# Tuning a helical minibinder against NADH-quinone oxidoreductase

The target was a protein from the NADH-quinone oxidoreductase of a Chloroflexota bacterium, an enzyme that passes electrons from NADH to quinone.

Target sequence: MLHPATTATLSPKEIVSRIESLAGPSYEKGRVDHGDAVVAVTPDAWPKLFEALRTDSELSFEQLIDITAVHWPLDDGREFELVWQFRSLSKNLYARVTTRLADGTGVNSATQTFASANYLEREVYDLFGIDFQGHPNLKRILLPQEYEGHPLRKEYPVEGPNFPEDAHRNDLFGELDPDDFWSAIDRAAEE

The starting binder, 86 residues in three helices, lay mainly along the target's C-terminal stretch.

Starting binder: GEMELREALNNLYYEFMREYKAAIRAGDYRLALRKIDEYHAIHMDILDREGPKAFEPKKARLVKMSTDAYFKNVRANVLREYLSQL

In silico complex, binder last:
Amino acid sequence: MLHPATTATLSPKEIVSRIESLAGPSYEKGRVDHGDAVVAVTPDAWPKLFEALRTDSELSFEQLIDITAVHWPLDDGREFELVWQFRSLSKNLYARVTTRLADGTGVNSATQTFASANYLEREVYDLFGIDFQGHPNLKRILLPQEYEGHPLRKEYPVEGPNFPEDAHRNDLFGELDPDDFWSAIDRAAEE
Amino acid sequence: GEMELREALNNLYYEFMREYKAAIRAGDYRLALRKIDEYHAIHMDILDREGPKAFEPKKARLVKMSTDAYFKNVRANVLREYLSQL
């Protein structure tokens, strides 16, 4: 029986339309950008949309390959843009889904749907200060508490005397206070 | 006992951190990764051998799991930084 291999592949516009359907009222807009589907959704789409993207029979996004953020300091109330990049291995599809957040807000973690989100979300938290509700390990990574600011925020002062390159580099890789470690162990052992 | 093992682990951690920070400050990410792996293994060996003697079973498990997770997370961060510069 002849198979229509060309009919097994969704176009970028078809991917946008399918994600719009899955997001429902949380859908904001979609576009094709240099051949890639890009869909913006409101924050309340998450975490439900993570599961829908993974399990939809036409999309089957088995893989979350990246989480990045962009800081738009002049867009008051919408300063951060989170970008999730999804891949369907079985369908050979890619999509980017985005969400705008106000400074000081968070978003639901993808870790219950995508194991790769564990590390990716910690990186975004460390660099941008974006919280991921429900992440199992954010409390266990005691990255340098003395590090001032988040290095990829655009408003981070460049000219200030409190911007030493050596100290900045040294603090990115997480110094743990042993007293905090043992206190957490003692509390967990009691409960 | 437990407090003696805690002190030994703390001292080992400070030794690790001194060598690790030196590697990071020098921009030598391959050395940093090697130090992470070396100290991760030493911590796990000590915890496997001495943990059950020094801690009650639940605490021994928690210490081992938390120590293992810490080194894995530090390693992942360093590796990502290293690869971003290639």

That site mixed greasy side chains (F173, L176, P178, F181, W182, I185) with acidic ones (E175, D186), and the binder met it with helices 1 and 3. All structures and binding changes here were predicted by a computational model, not measured. Each candidate was compared with the reference, the best design up to that point.

1. E38N left the binder about as likely to bind, by the model. The pose shifted, but neither glutamate nor asparagine at this helix 2 position made a lasting contact with the target. The starting design remained the reference.

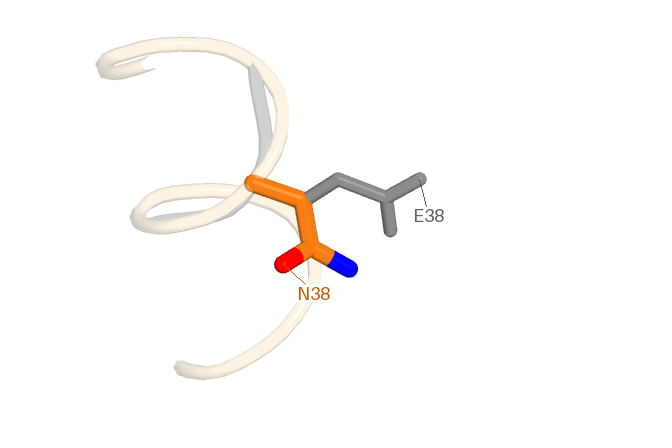
E38N with no target residue close enough to draw; close-ups show old side chains in gray, new ones in orange and target residues in blue. Here and below, any dashes link polar atoms that lie close in one sampled model; the text goes by what most predictions agree on, which may be fewer bonds.

2. Y20L, in helix 1, made no real difference to predicted binding and was not kept. Leucine rested against the target's F173 as tyrosine had, suggesting that this contact did not require a ring.

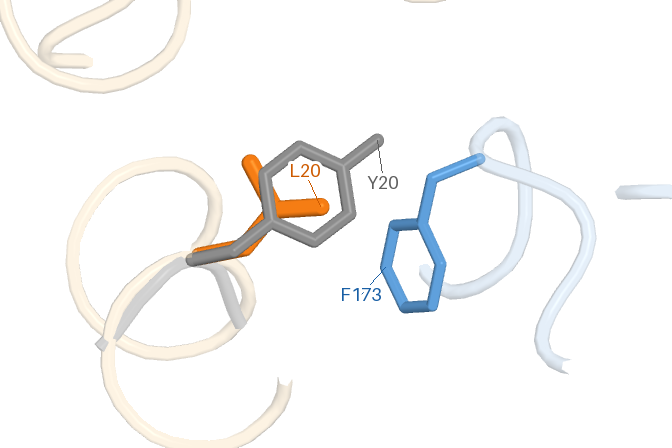
Y20L beside the target's F173.

3. T67M/Y70M/N77M, all in helix 3, came out level in the model and was set aside. M67 reached the target's F181 and W182, and M77 left F173 for N170, D171 and L172. M70 still touched L176 but could not replace tyrosine's hydrogen bond to the G174 backbone. Gains and losses may have cancelled.

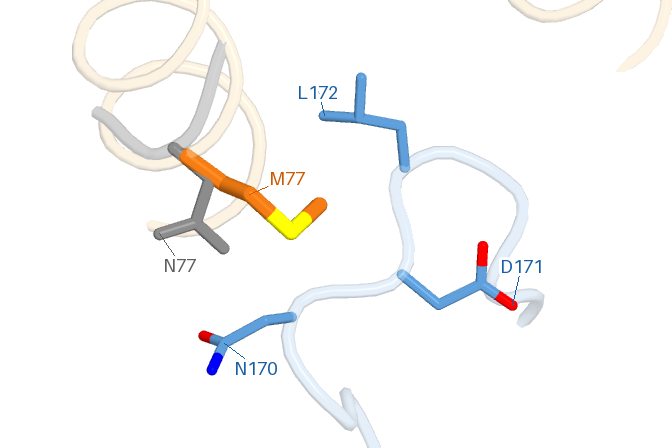
N77M with the target's N170, D171 and L172.

4. Y20H/I24M/H43F was more likely to bind, by the model, and became the reference. In helix 1, H20 kept the packing on the target's F173 and added a hydrogen bond to its backbone, while M24 covered L172 as well as F173. Position 43, in helix 2, had no steady target contact before or after. A firmer hold around F173 was a plausible cause, though no single mutation could be credited.

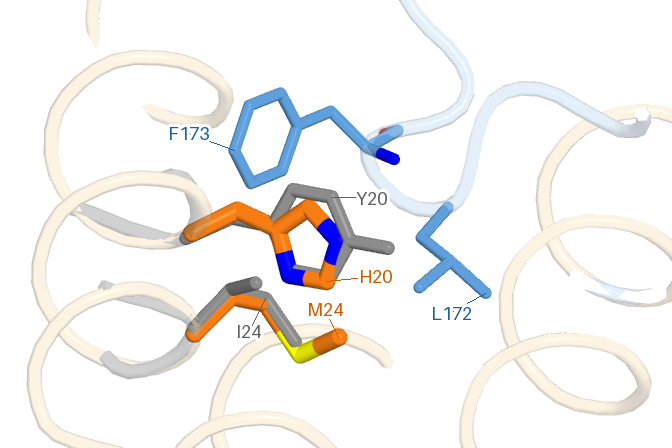
I24M and Y20H with the target's L172 and F173.

5. L9K/E38R/L79Y lowered the predicted chance of binding and was dropped. In helix 3, tyrosine lost the contacts L79 had made with the target's L142 and L143. In helix 1, K9 still lay against W182 and reached F181, but brought a charge to a greasy surface. R38, like E38, found no partner. Either of the leucine replacements could have been costly.

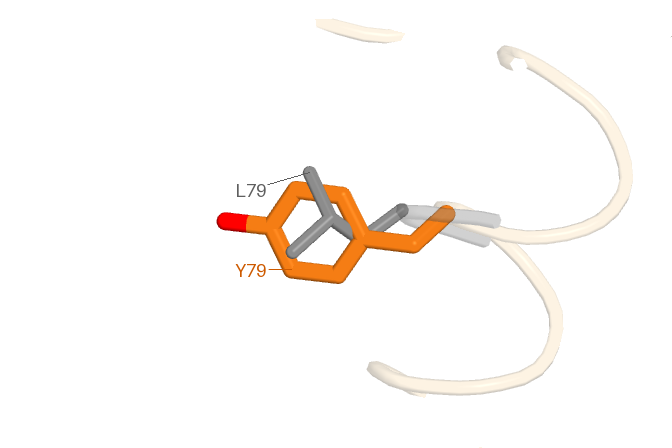
L79Y, with no target residue close enough to draw.

6. With R25K/V63P/S84D, the model judged binding far less likely, and the reference stood. P63 still touched the target's W182 and I185, but proline disrupts a helix's backbone hydrogen bonds. A distorted helix 3 might explain why the binder's nearby K58 lost its hold on A188, A189 and E191. K25 settled against F173, and position 84 stayed free of steady contacts.

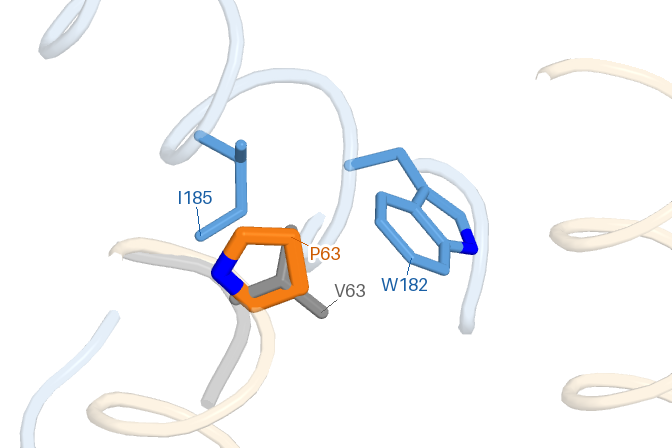
V63P with the target's W182 and I185.

7. H20I was less likely to bind, by the model, and was discarded. Isoleucine lost both the packing on the target's F173 and the hydrogen bond to its backbone. As a lone mutation, it showed that histidine mattered here.

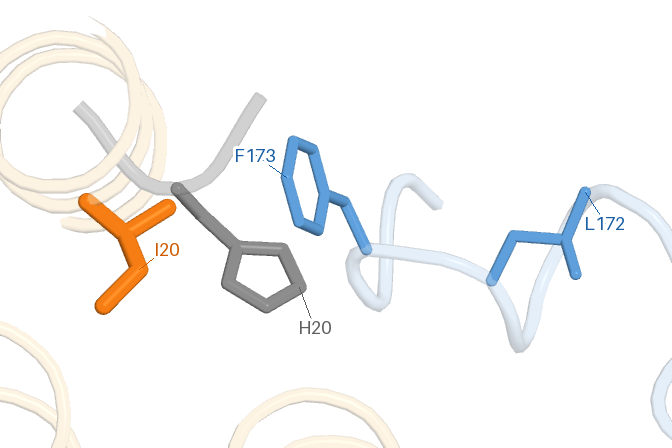
H20I near the target's L172 and F173.

8. H20V also reduced the modelled likelihood of binding, so H20 stayed. Valine lost the same contacts, and the binder's E81 slipped off the target's L172. Both valine and isoleucine branch close to the backbone and lack a polar group, which probably suited them poorly to reaching F173.

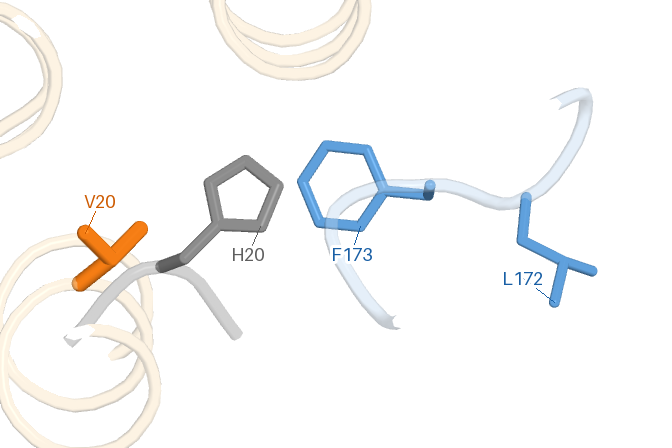
H20V near the target's L172 and F173.

9. R30K/E81K/S84P neither raised nor lowered the predicted odds appreciably and was not adopted. K30, in helix 2, gave up arginine's contact with the target's E123, K81 only grazed L172, and P84 had no steady partner. This proline sat at the binder's tail, where a broken helix may matter little.

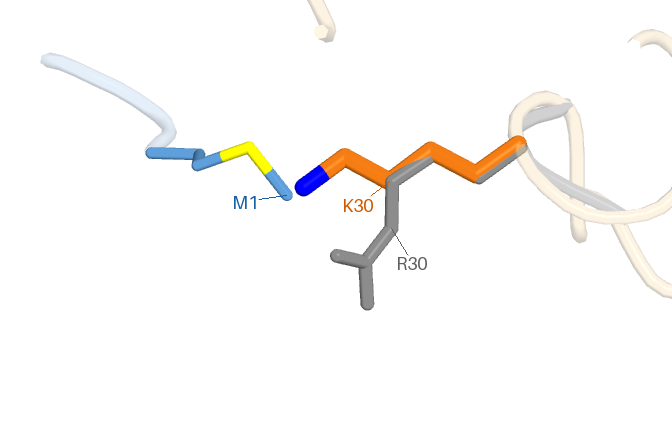
R30K with the target's M1.

10. R6E/V63W/L83V was far less likely to bind, by the model, and was rejected. The model could not place it reliably, so only the old contacts offered clues. R6, in helix 1, had lain on the target's W182 and formed a salt bridge with D186, which glutamate would be expected to repel. Tryptophan may have been too bulky for V63's place against W182 and I185, and valine too short for L83's contacts with L143, P151 and F163.

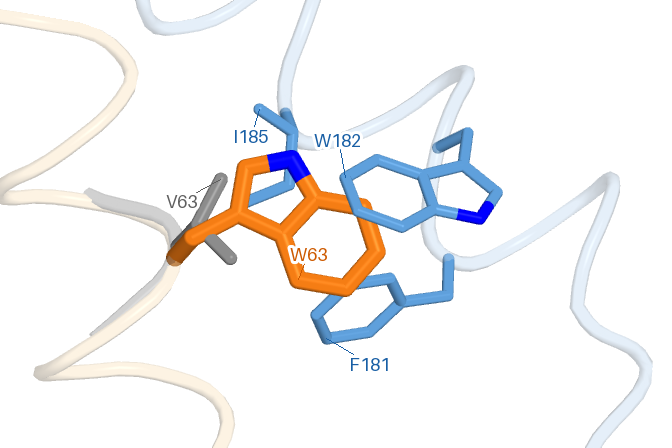
V63W laid onto the earlier pose, with the target's F181, W182 and I185.

11. Y14F left the predicted chance of binding essentially unchanged and was not kept. Either ring in helix 1 lay against the target's P178, so the hydroxyl appeared dispensable.

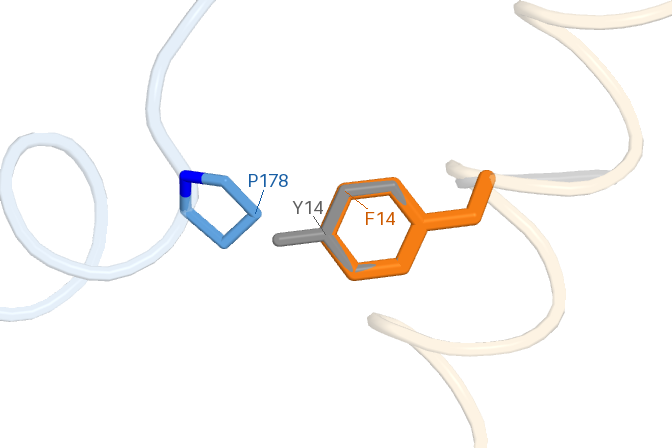
Y14F beside the target's P178.

12. For T67I, the model saw binding as about equally likely, and the reference held. Isoleucine turned a glancing touch on the target's F181 into real packing, but extra grease at this spot brought no evident benefit.

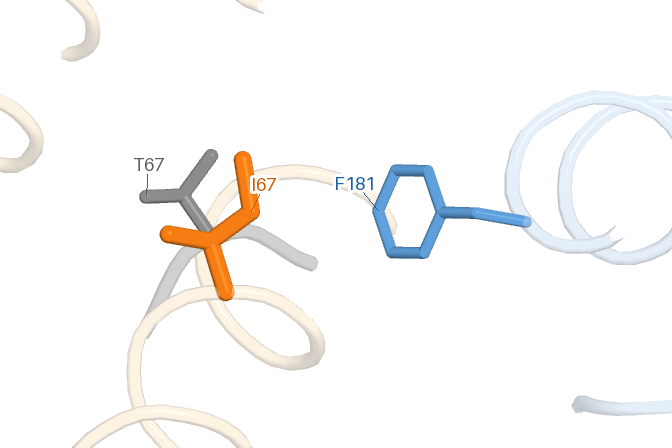
T67I beside the target's F181.

13. E38N, now on a binder carrying Y20H/I24M/H43F, made binding more likely by the model and became the reference. In a shifted pose, N38 hydrogen-bonded to the target's D66 and lay against Q85, where glutamate had held nothing. Helix 1 also gained contacts with W72 and L74. A neutral amide presumably suited acidic D66 better than another acid did. The contrast with candidate 1 suggested that the benefit depended on the rest of the binder.

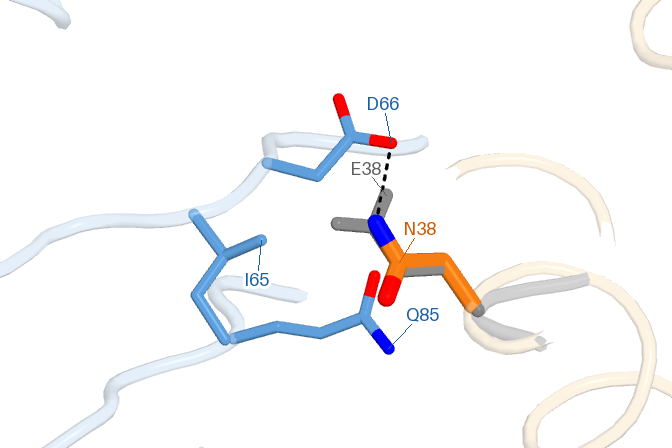
E38N with the target's I65, D66 and Q85.

14. H20Q/N38K/A41Q was predicted less likely to bind and was dropped. The binder took a different pose, in which Q20 merely brushed the target's L172 and F173 and lacked the backbone hydrogen bond. K38 lost D66 and Q85, and Q41 lost alanine's faint contacts around D33 and Y94. Weakening two anchors together may have unseated it.

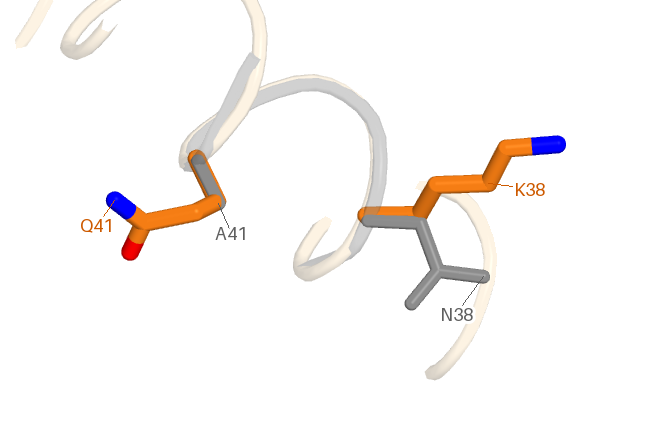
N38K and A41Q, with no target residue close enough to draw.

15. R18A/N38K/T67K likewise lowered the modelled chance of binding, leaving the reference in place. This time K38 formed a salt bridge with the target's D66, touched T68 and hydrogen-bonded to the I67 backbone, so it was not clearly at fault. In helix 1, A18 lost arginine's packing on L127, as did the binder's E15, while K67 put a charge against F181. Those changes may have outweighed the new salt bridge.

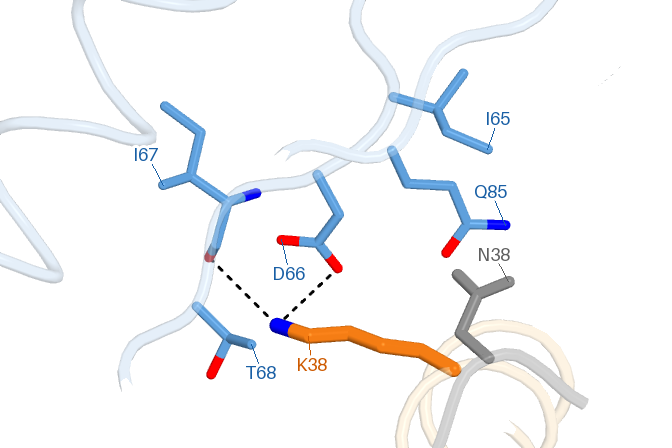
N38K with the target's I65, D66, I67, T68 and Q85.

16. E19Q was far more likely to bind, by the model, and took over as the reference. E19, in helix 1, had sat close to the target's D66 and E123, acid facing acids. Glutamine, similar in size but neutral, only skimmed E123 and L127. With little new contact, relief of charge repulsion was the likeliest explanation.

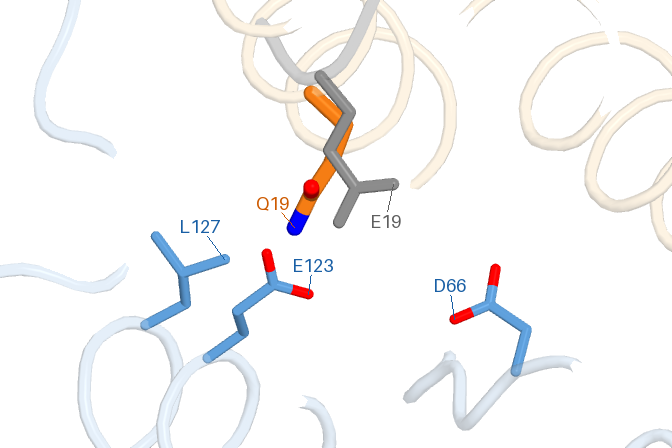
E19Q with the target's D66, E123 and L127.

17. E4S/Y39V/S66A raised the predicted likelihood of binding and was carried forward. In helix 1, S4 kept the target's L74 but lost P73. V39, in helix 2, gave up T68, and A66, in helix 3, stayed on F181. Elsewhere, the binder's N11 gained packing on H71, while E15 and the N38 backbone gained hydrogen bonds to the A69 backbone and Q85, respectively. Smaller side chains may have let the surfaces settle together, but their separate effects were unresolved.

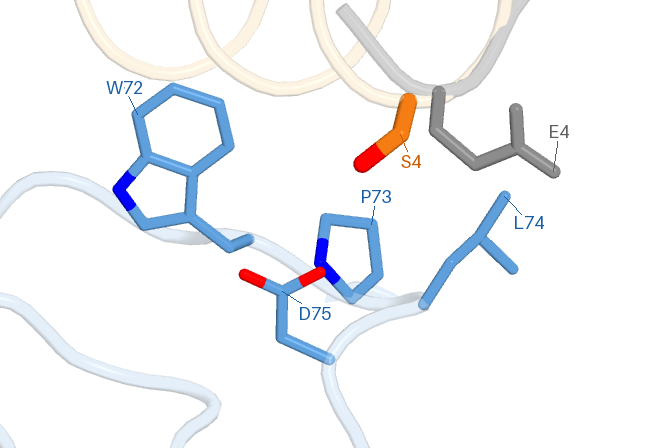
E4S with the target's W72, P73, L74 and D75.

18. K58I proved about as likely to bind in the model and was not kept. Isoleucine in helix 3 lost lysine's hydrogen bonds to the backbone of the target's A188 and E191 and scarcely reached A189. Those bonds at the target's tail apparently contributed little.

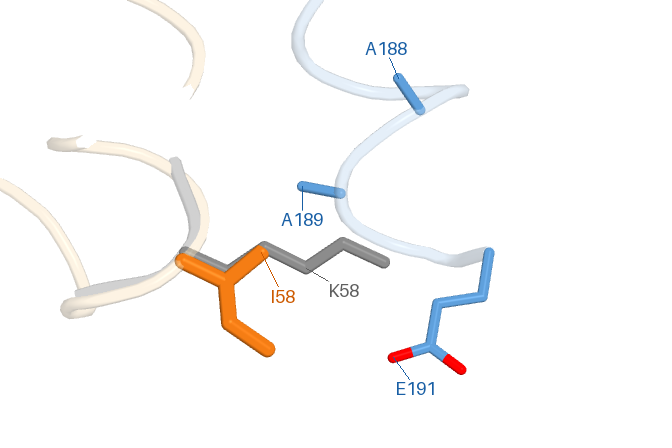
K58I with the target's A188, A189 and E191.

The best design was candidate 17, carrying E4S/E19Q/Y20H/I24M/E38N/Y39V/H43F/S66A. By the model, it was far more likely to bind than the starting binder, and its interface was confidently predicted.

Final binder: GEMSLREALNNLYYEFMRQHKAAMRAGDYRLALRKIDNVHAIFMDILDREGPKAFEPKKARLVKMATDAYFKNVRANVLREYLSQL

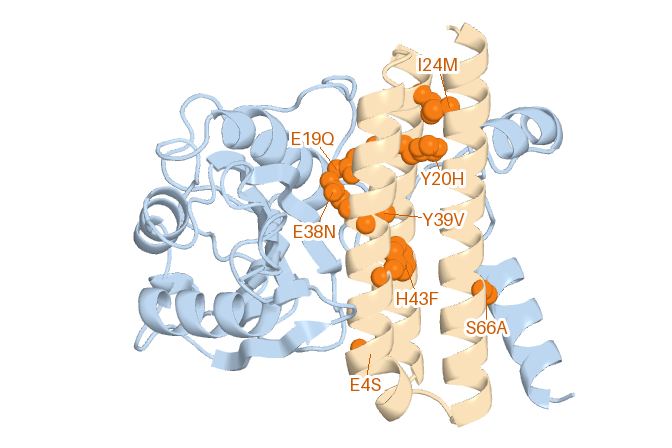
The final complex, with the target in pale blue, the binder in pale orange and side chains changed from the start as orange spheres.

The predictions favored a binder that gripped two regions. Along the target's C-terminal stretch, binder H20 combined packing with a backbone hydrogen bond at F173, supported by M24. Aromatic side chains at binder positions 13, 14 and 70 covered L176 and P178, hydrophobic L9 and V63 met W182, and positive R6 and K59 paired with D186. In the second region, binder helices 1 and 2 lay across the target's strands and the W72 loop, with neutral amides favored at binder positions 19 and 38, near acidic D66 and E123.

The clearest things to avoid, by the model, were an acid at binder position 19 and isoleucine or valine at 20. Proline or tryptophan at 63, an acid at 6 and the loss of L9, R18 or L79 were also suspect, though each was tested only alongside other mutations. Extra packing on the target's F181 earned little, whereas removing one repulsive charge gave the largest predicted gain.